Interviewer: What is the target, and where does the binder sit?

Designer: It is an amidohydrolase from Desulfobacterales, possibly a single domain of it. The site combines one face of a helix with neighbouring strands and loops. All complexes here are models, and every binding outcome is predicted from them rather than measured.

Interviewer: The target sequence is: MPIIVIDSHYPPSINQDVLTTWLGAMEKYPRPEDLFKTLIQSAVSSNYDGLRVFSAFQTNPGKYEEAAAYFTKFMTSFFHIEDYYYEMSTWATIEEAMESIGAKMPERS

The starting design, a 70-residue minibinder, is: HESAEERRRKRSFAIIRELLAAGQSKTYEALVAAIEAIFEKYRVTREDEDYEAIAYFAFAMLLAFLHRHQ

This is the structural model for those sequences.
């Protein structure tokens, strides 16, 4: 049940184009009900250079590939915007990380 | 009939469309007033599923206005 993180950064001068594109992408690629849970939606950090936006989504069991494909399609909407930058990354849960080195977390009671 | 999630999505898109249209405001004060009127009209609260996205759109429009060369 990996976590998909989208971390983006863009200057304020292109904000209107970014937001207009974002709404269009939301309409074209509606959020699926069964692929992931939203952990963080649009957390912000602003600095000298602009807006930074961080979102995190925990994929549902067996849905990582479909969830990653959805976010990839969604983010292609932004490819035309000069000076818009993003990174999509995949993170293991702490339980998954423990298992990968031969350990288990205690079962929840 | 329309699912509860479809209704929430339509409402969220309507709010966001109105926020983007408010971006035509000529002054920072007019933009703030328009955004606050939209929040009141739709009774936006933290219970809304898309609350964070709605809040980000409003924040980003205000911040970009402050940075824009007039």
């Amino acid at each position: 049940m990996p976590i998909i993180v989208i971390d983006s950064h863009y200057p304020p001068s292109i904000n209107q184009d970014v937001l207009t594109t974002w709404l269009g992408a939301m309409e074209k690629y509606p959020r699926p009900e069964d692929l992931f849970k939203t952990l963080i939606q649009s957390a912000v950090s602003s600095n000298y250079d602009g807006l930074r936006v961080f979102s995190a989504f925990q994929t549902n069991p067996g849905k990582y590939e479909e969830a990653a494909a959805y976010f990839t399609k969604f983010m292609t909407s932004f490819f035309h915007i000069e000076d818009y930058y993003y990174e999509m990354s995949t993170w293991a849960t702490i339980e998954e990380a423990m298992e990968s080195i031969g350990a288990k977390m205690p079962e929840r009671s | 009939h329309e699912s509860a999630e479809e209704r929430r999505r339509k409402r969220s898109f309507a709010i966001i469309r109105e926020l983007l249209a408010a971006g035509q405001s000529k002054t920072y004060e007019a933009l703030v007033a328009a955004i606050e009127a939209i929040f009141e009209k739709y009774r936006v609260t933290r219970e809304d599923e898309d609350y964070e996205a709605i809040a980000y759109f409003a924040f980003a429009m205000l911040l970009a206005f402050l940075h824009r060369h007039q």

Each variant is compared with the best design so far, the reference. What happens on changing binder phenylalanine 57 to leucine?

Designer: Phe57, in the binder's third helix, rests against target Leu19 and Trp22. Predicted binding is far weaker with leucine, and no reliable bound arrangement emerges. The smaller side chain probably cannot cover this hydrophobic patch as the ring does.

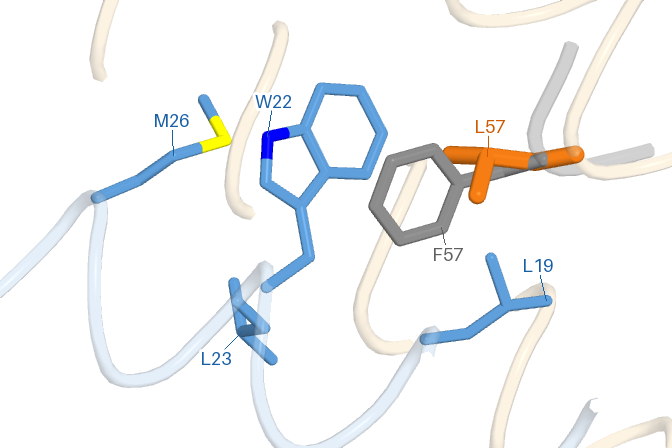
Binder phenylalanine 57 (gray) to leucine (orange), with target Leu19, Trp22, Leu23 and Met26 in blue. Here and below, any dashes link polar atoms that lie close in one sampled model; only those that persist from model to model count as bonds in the text.

Interviewer: And alanine 60 to valine, a turn along that helix?

Designer: Ala60 touches target Leu19 and has a backbone hydrogen bond with target Asn15. The mutation is predicted to be harmless but no improvement, so alanine stays. Valine keeps Leu19, adds target Val44 and loses the hydrogen bond. Contacts also shift elsewhere, and the gains and losses may cancel.

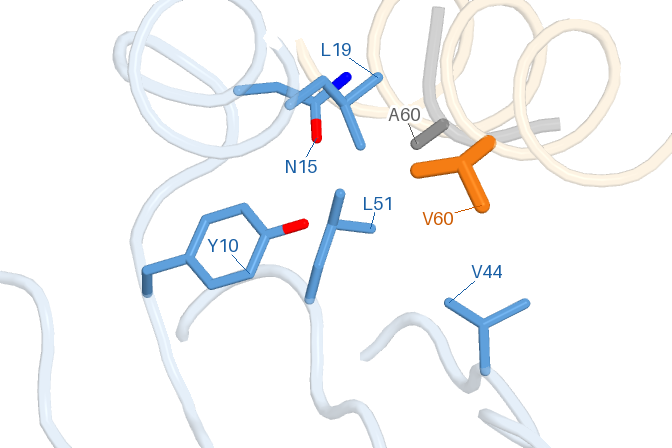
Binder alanine 60 to valine, near target Asn15, Leu19 and Val44.

Interviewer: What about phenylalanine 59 to tyrosine?

Designer: Phe59, also in the third helix, lies against target Val44 and Leu51. Predicted affinity increases, and this variant becomes the reference. Tyr59 retains only Val44, and its added hydroxyl shows no hydrogen bond to the target, so the contacts don't explain the gain.

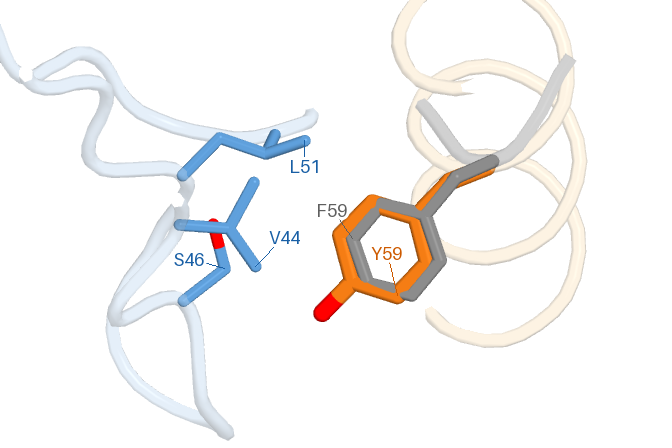
Binder phenylalanine 59 to tyrosine, with target Val44, Ser46 and Leu51.

Interviewer: How about glutamate 52 to aspartate together with tyrosine 56 to glutamine?

Designer: Both sit in the third helix. Glu52 touches target Gln41, while Tyr56 hydrogen-bonds to target Tyr10 and nestles among target Leu19, Trp22, Ser42, Val44 and Val53. The variant greatly underperforms in silico and cannot be placed confidently on the target. Losing the ring from that largely hydrophobic pocket is a plausible cause, although the two mutations aren't separated.

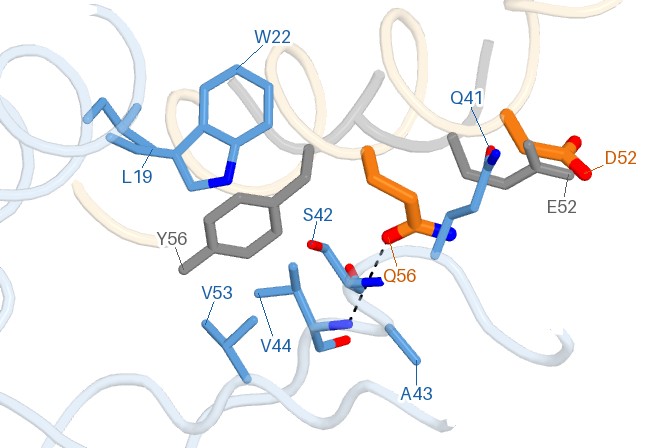
Binder glutamate 52 to aspartate and tyrosine 56 to glutamine, near target Trp22, Gln41, Ser42 and Val44.

Interviewer: In the first helix, what does leucine 20 to isoleucine do?

Designer: Leu20 meets target Leu19 and Leu23. Predicted binding is about the same, so the reference stands. Isoleucine preserves those contacts and adds a backbone hydrogen bond with target Gln16. Either hydrophobic shape seems to fit.

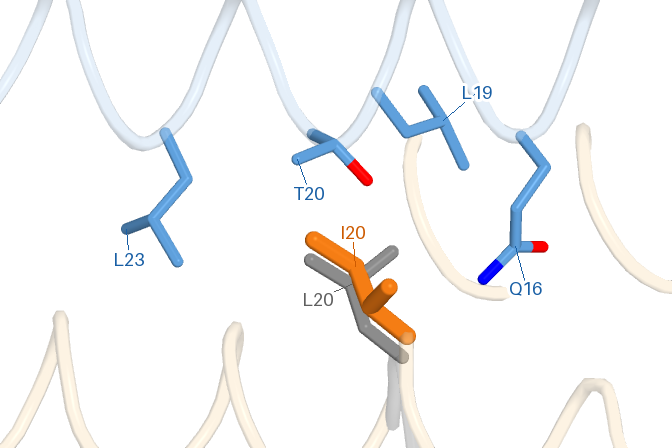
Binder leucine 20 to isoleucine, beside target Gln16, Leu19, Thr20 and Leu23.

Interviewer: Suppose we pair tyrosine 56 to glycine with leucine 63 to proline.

Designer: Tyr56 occupies the pocket by target Trp22, and Leu63, further along the third helix, touches target Leu51. This is expected to be a much weaker binder, and it yields no convincing complex. Glycine removes the side chain, while proline lacks the backbone amide hydrogen a helix uses. Either could be responsible.

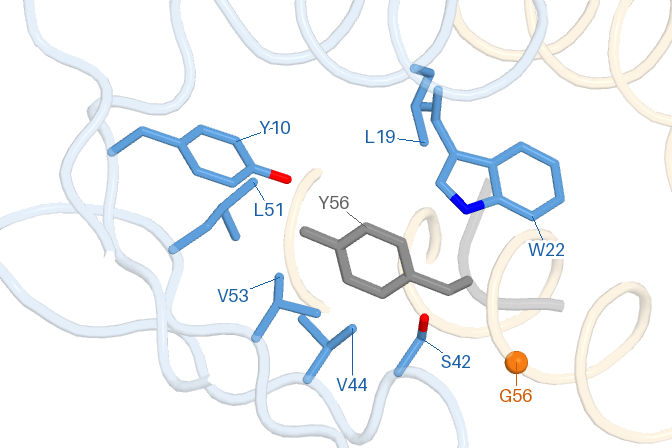
Binder tyrosine 56 to glycine, among target Tyr10, Trp22, Val44 and Val53.

Interviewer: What about arginine 17 to lysine?

Designer: Arg17, in the first helix, forms a salt bridge with target Glu27. Predicted affinity is essentially unchanged, and arginine stays. Lysine loses the bridge and leans on target Leu23, suggesting that the charge pair is dispensable or that the packing compensates.

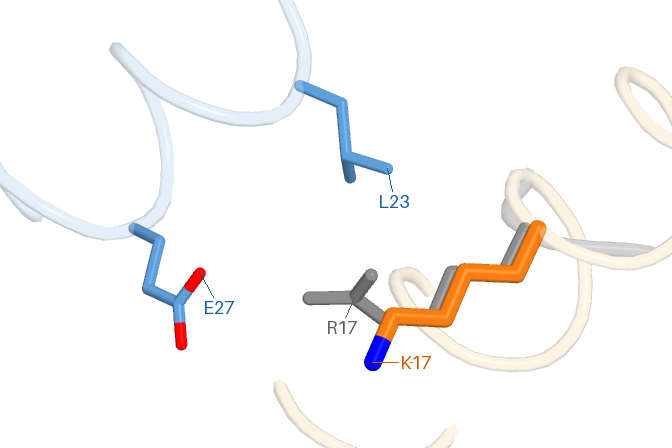
Binder arginine 17 to lysine, with target Leu23 and Glu27.

Interviewer: And tyrosine 56 to tryptophan, on its own?

Designer: Tyr56 combines ring packing with its hydrogen bond to target Tyr10. The mutation is predicted to be very harmful, leaving the binder's placement uncertain. Tryptophan is aromatic too, but it is bulkier and has no hydroxyl. Taken with the glutamine and glycine variants, this suggests the pocket suits tyrosine's particular size and polar tip.

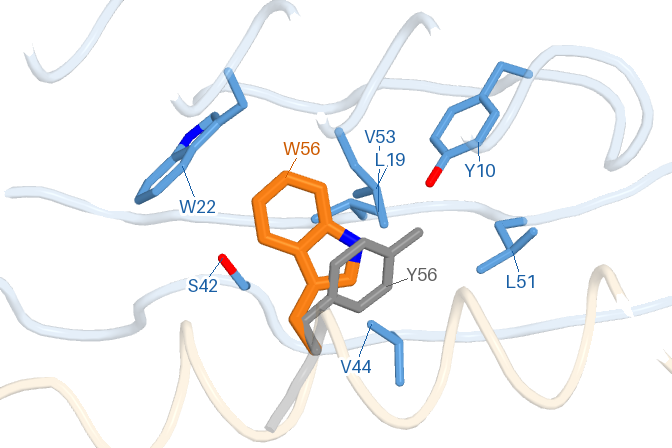
Binder tyrosine 56 to tryptophan, among target Tyr10, Leu19, Trp22 and Val44.

Interviewer: What comes of methionine 61 to glutamine plus arginine 68 to asparagine?

Designer: In the third helix, Met61 touches target Leu19, while Arg68 has no consistent partner on the target. Predicted binding is much stronger, and both mutations enter the reference. Gln61 keeps Leu19 and hydrogen-bonds to target Asn15 and Gln16. Asn68 sits against target Pro12 and hydrogen-bonds to its backbone. Elsewhere, binder Leu20 gains contacts with target Gln16 and Thr20, and binder Ala53 reaches target Gln41. Amides can both donate and accept hydrogen bonds, which probably suits this polar end of the site.

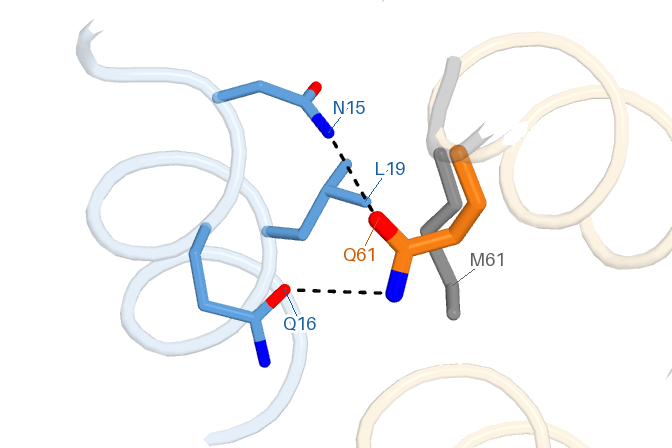
Binder methionine 61 to glutamine, with target Asn15, Gln16 and Leu19.

Interviewer: What if we return glutamine 61 to methionine, keeping binder Asn68?

Designer: Gln61 links to target Asn15 and Gln16 while touching Leu19. Predicted affinity decreases, so glutamine stays. Methionine holds Leu19 but loses the hydrogen bonds, and binder Leu20 loses target Thr20. This isolates a contribution from Gln61, probably through its amide, without settling how much Asn68 adds.

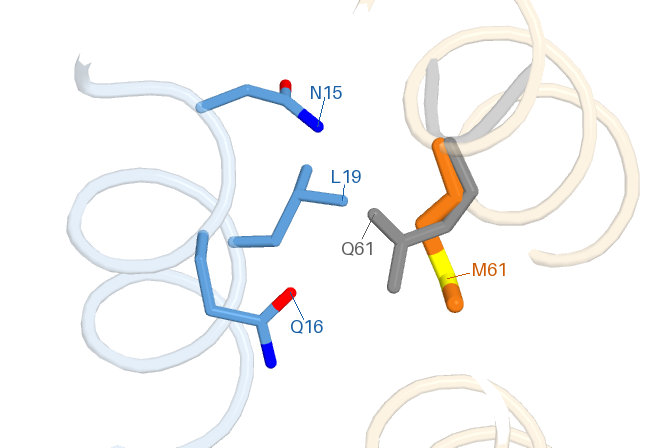
Binder glutamine 61 to methionine, beside target Asn15, Gln16 and Leu19.

Interviewer: How does leucine 20 to proline fare alongside histidine 67 to phenylalanine?

Designer: Leu20 contacts target Gln16, Leu19, Thr20 and Leu23. His67, late in the third helix, rests on target Pro12. The variant underperforms by a wide margin in silico, with no dependable binding geometry. Proline may distort the first helix, but the phenylalanine could also contribute.

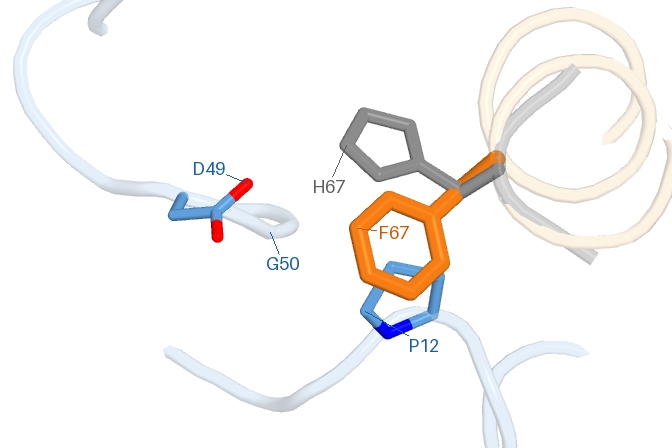
Binder histidine 67 to phenylalanine, overlaid on the reference pose, with target Pro12, Asp49 and Gly50.

Interviewer: And glutamate 52 to leucine with tyrosine 59 to tryptophan?

Designer: Glu52 touches target Gln41, and Tyr59 touches target Val44. Predicted binding is far weaker. Both replacements keep those partners, and binder Phe57 and Leu63 even gain contacts. However, binder Tyr56 loses target Val44 and Leu51, and binder Ala53 loses Gln41. The larger ring may disturb Tyr56's seating, though neither mutation is isolated.

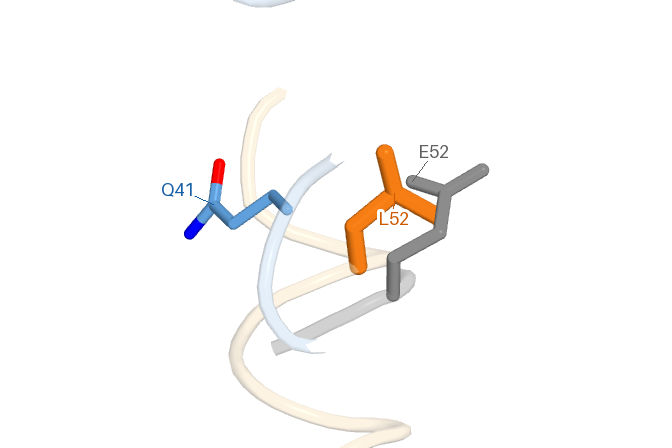
Binder glutamate 52 to leucine, next to target Gln41.

Interviewer: What about leucine 20 to isoleucine, now with alanine 53 to isoleucine?

Designer: Leu20 lies along the target helix at Gln16, Leu19, Thr20 and Leu23, while Ala53, in the binder's third helix, touches target Gln41. The pair is predicted to be helpful, and both join the reference. Ile20 keeps its predecessor's partners except Thr20, and Ile53 reaches target Met26 as well as Gln41. Since Ile20 alone made little difference earlier, the added hydrophobic reach at 53 is the likelier explanation, but that comparison involved a different reference.

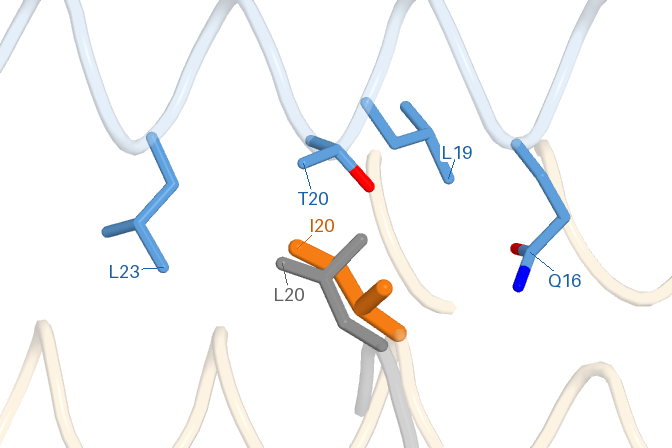
Binder leucine 20 to isoleucine, with target Gln16, Leu19, Thr20 and Leu23.

Interviewer: What does glutamate 5 to tyrosine do?

Designer: Glu5, early in the first helix, sits near another negative charge, target Glu33. The mutation is predicted to be neutral and isn't kept. Tyrosine only grazes target Pro30 and Arg31, while binder Arg9 gains a hydrogen bond to the backbone of target Glu27. Any repulsion at this edge apparently costs little.

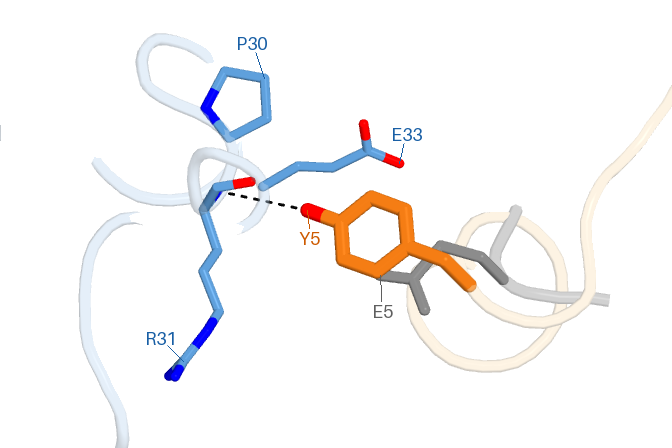
Binder glutamate 5 to tyrosine, near target Pro30, Arg31 and Glu33.

Interviewer: And glutamate 52 to valine?

Designer: Glu52 lies against target Gln41. Predicted affinity holds about level, so glutamate remains. Valine makes the same contact, implying that the charge isn't essential. That hints that the earlier pairs involving position 52 suffered mainly from their other mutation, although aspartate and leucine needn't behave like valine.

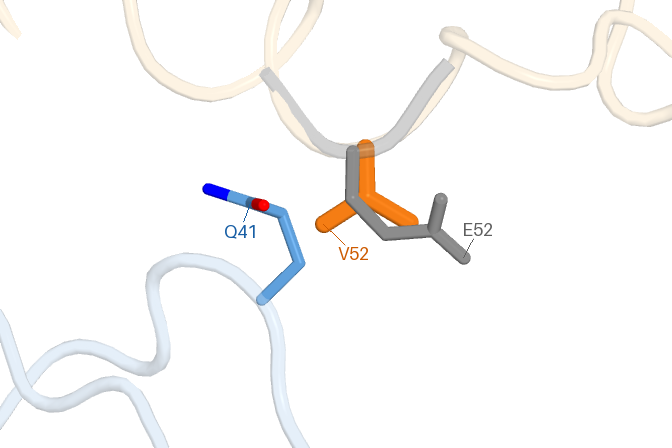
Binder glutamate 52 to valine, beside target Gln41.

Interviewer: How about phenylalanine 13 to leucine?

Designer: Phe13, in the first helix, covers target Leu23, Met26 and Glu27. The variant is expected to bind about equally well, and the reference is unchanged. Leucine keeps those partners, and binder Arg9 picks up target Pro30 and the Glu27 backbone. Unlike position 57, this spot seems content with a smaller hydrophobic side chain.

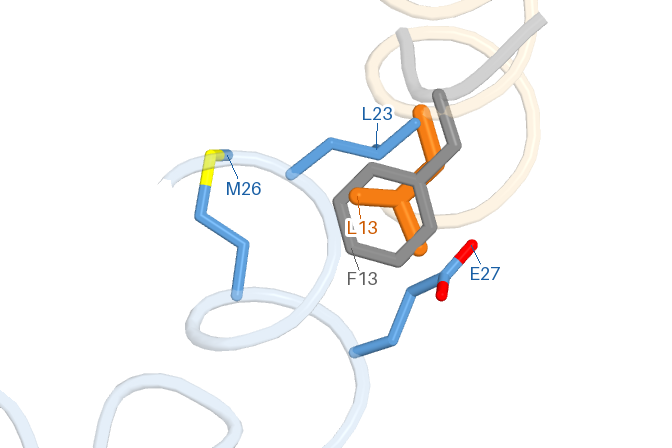
Binder phenylalanine 13 to leucine, with target Leu23, Met26 and Glu27.

Interviewer: Which design comes out best overall?

Designer: The one carrying Ile20, Ile53, Tyr59, Gln61 and Asn68. It far outperforms the start in silico, and its interface is modelled with confidence. Its sequence is: HESAEERRRKRSFAIIRELIAAGQSKTYEALVAAIEAIFEKYRVTREDEDYEIIAYFAYAQLLAFLHNHQ

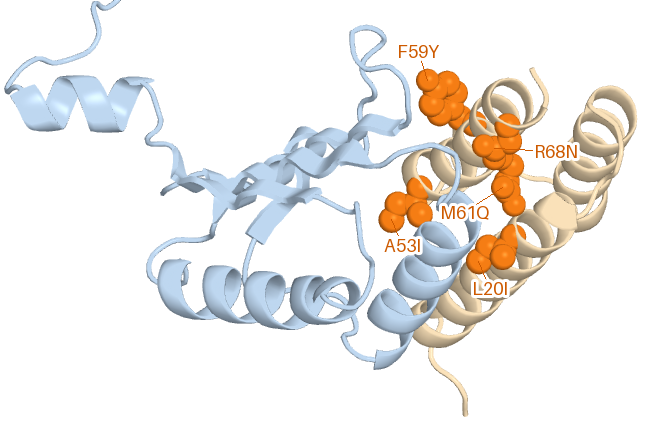
The whole final complex, with the target pale blue, the binder pale orange and side chains that differ from the start as orange spheres.

Interviewer: So what does this target want from a binder?

Designer: The predictions favor an aromatic centre on the binder's third helix: Tyr56 in the pocket by target Tyr10 and Trp22, Phe57 against target Leu19 and Trp22, and Tyr59 on target Val44. Around it they favor hydrophobic side chains facing the target helix, with phenylalanine or leucine at binder position 13, leucine or isoleucine at 20, and probably isoleucine at 53. At the polar end they favor amides: binder Gln61 for target Asn15 and Gln16, and possibly binder Asn68 for the backbone of target Pro12.

Binder positions 5, 17, 52 and 60 appear to allow some variation. The predictions argue against replacing Tyr56 or shrinking Phe57 and, less certainly because those mutations come in pairs, against tryptophan at 59 or proline within the contacting helices.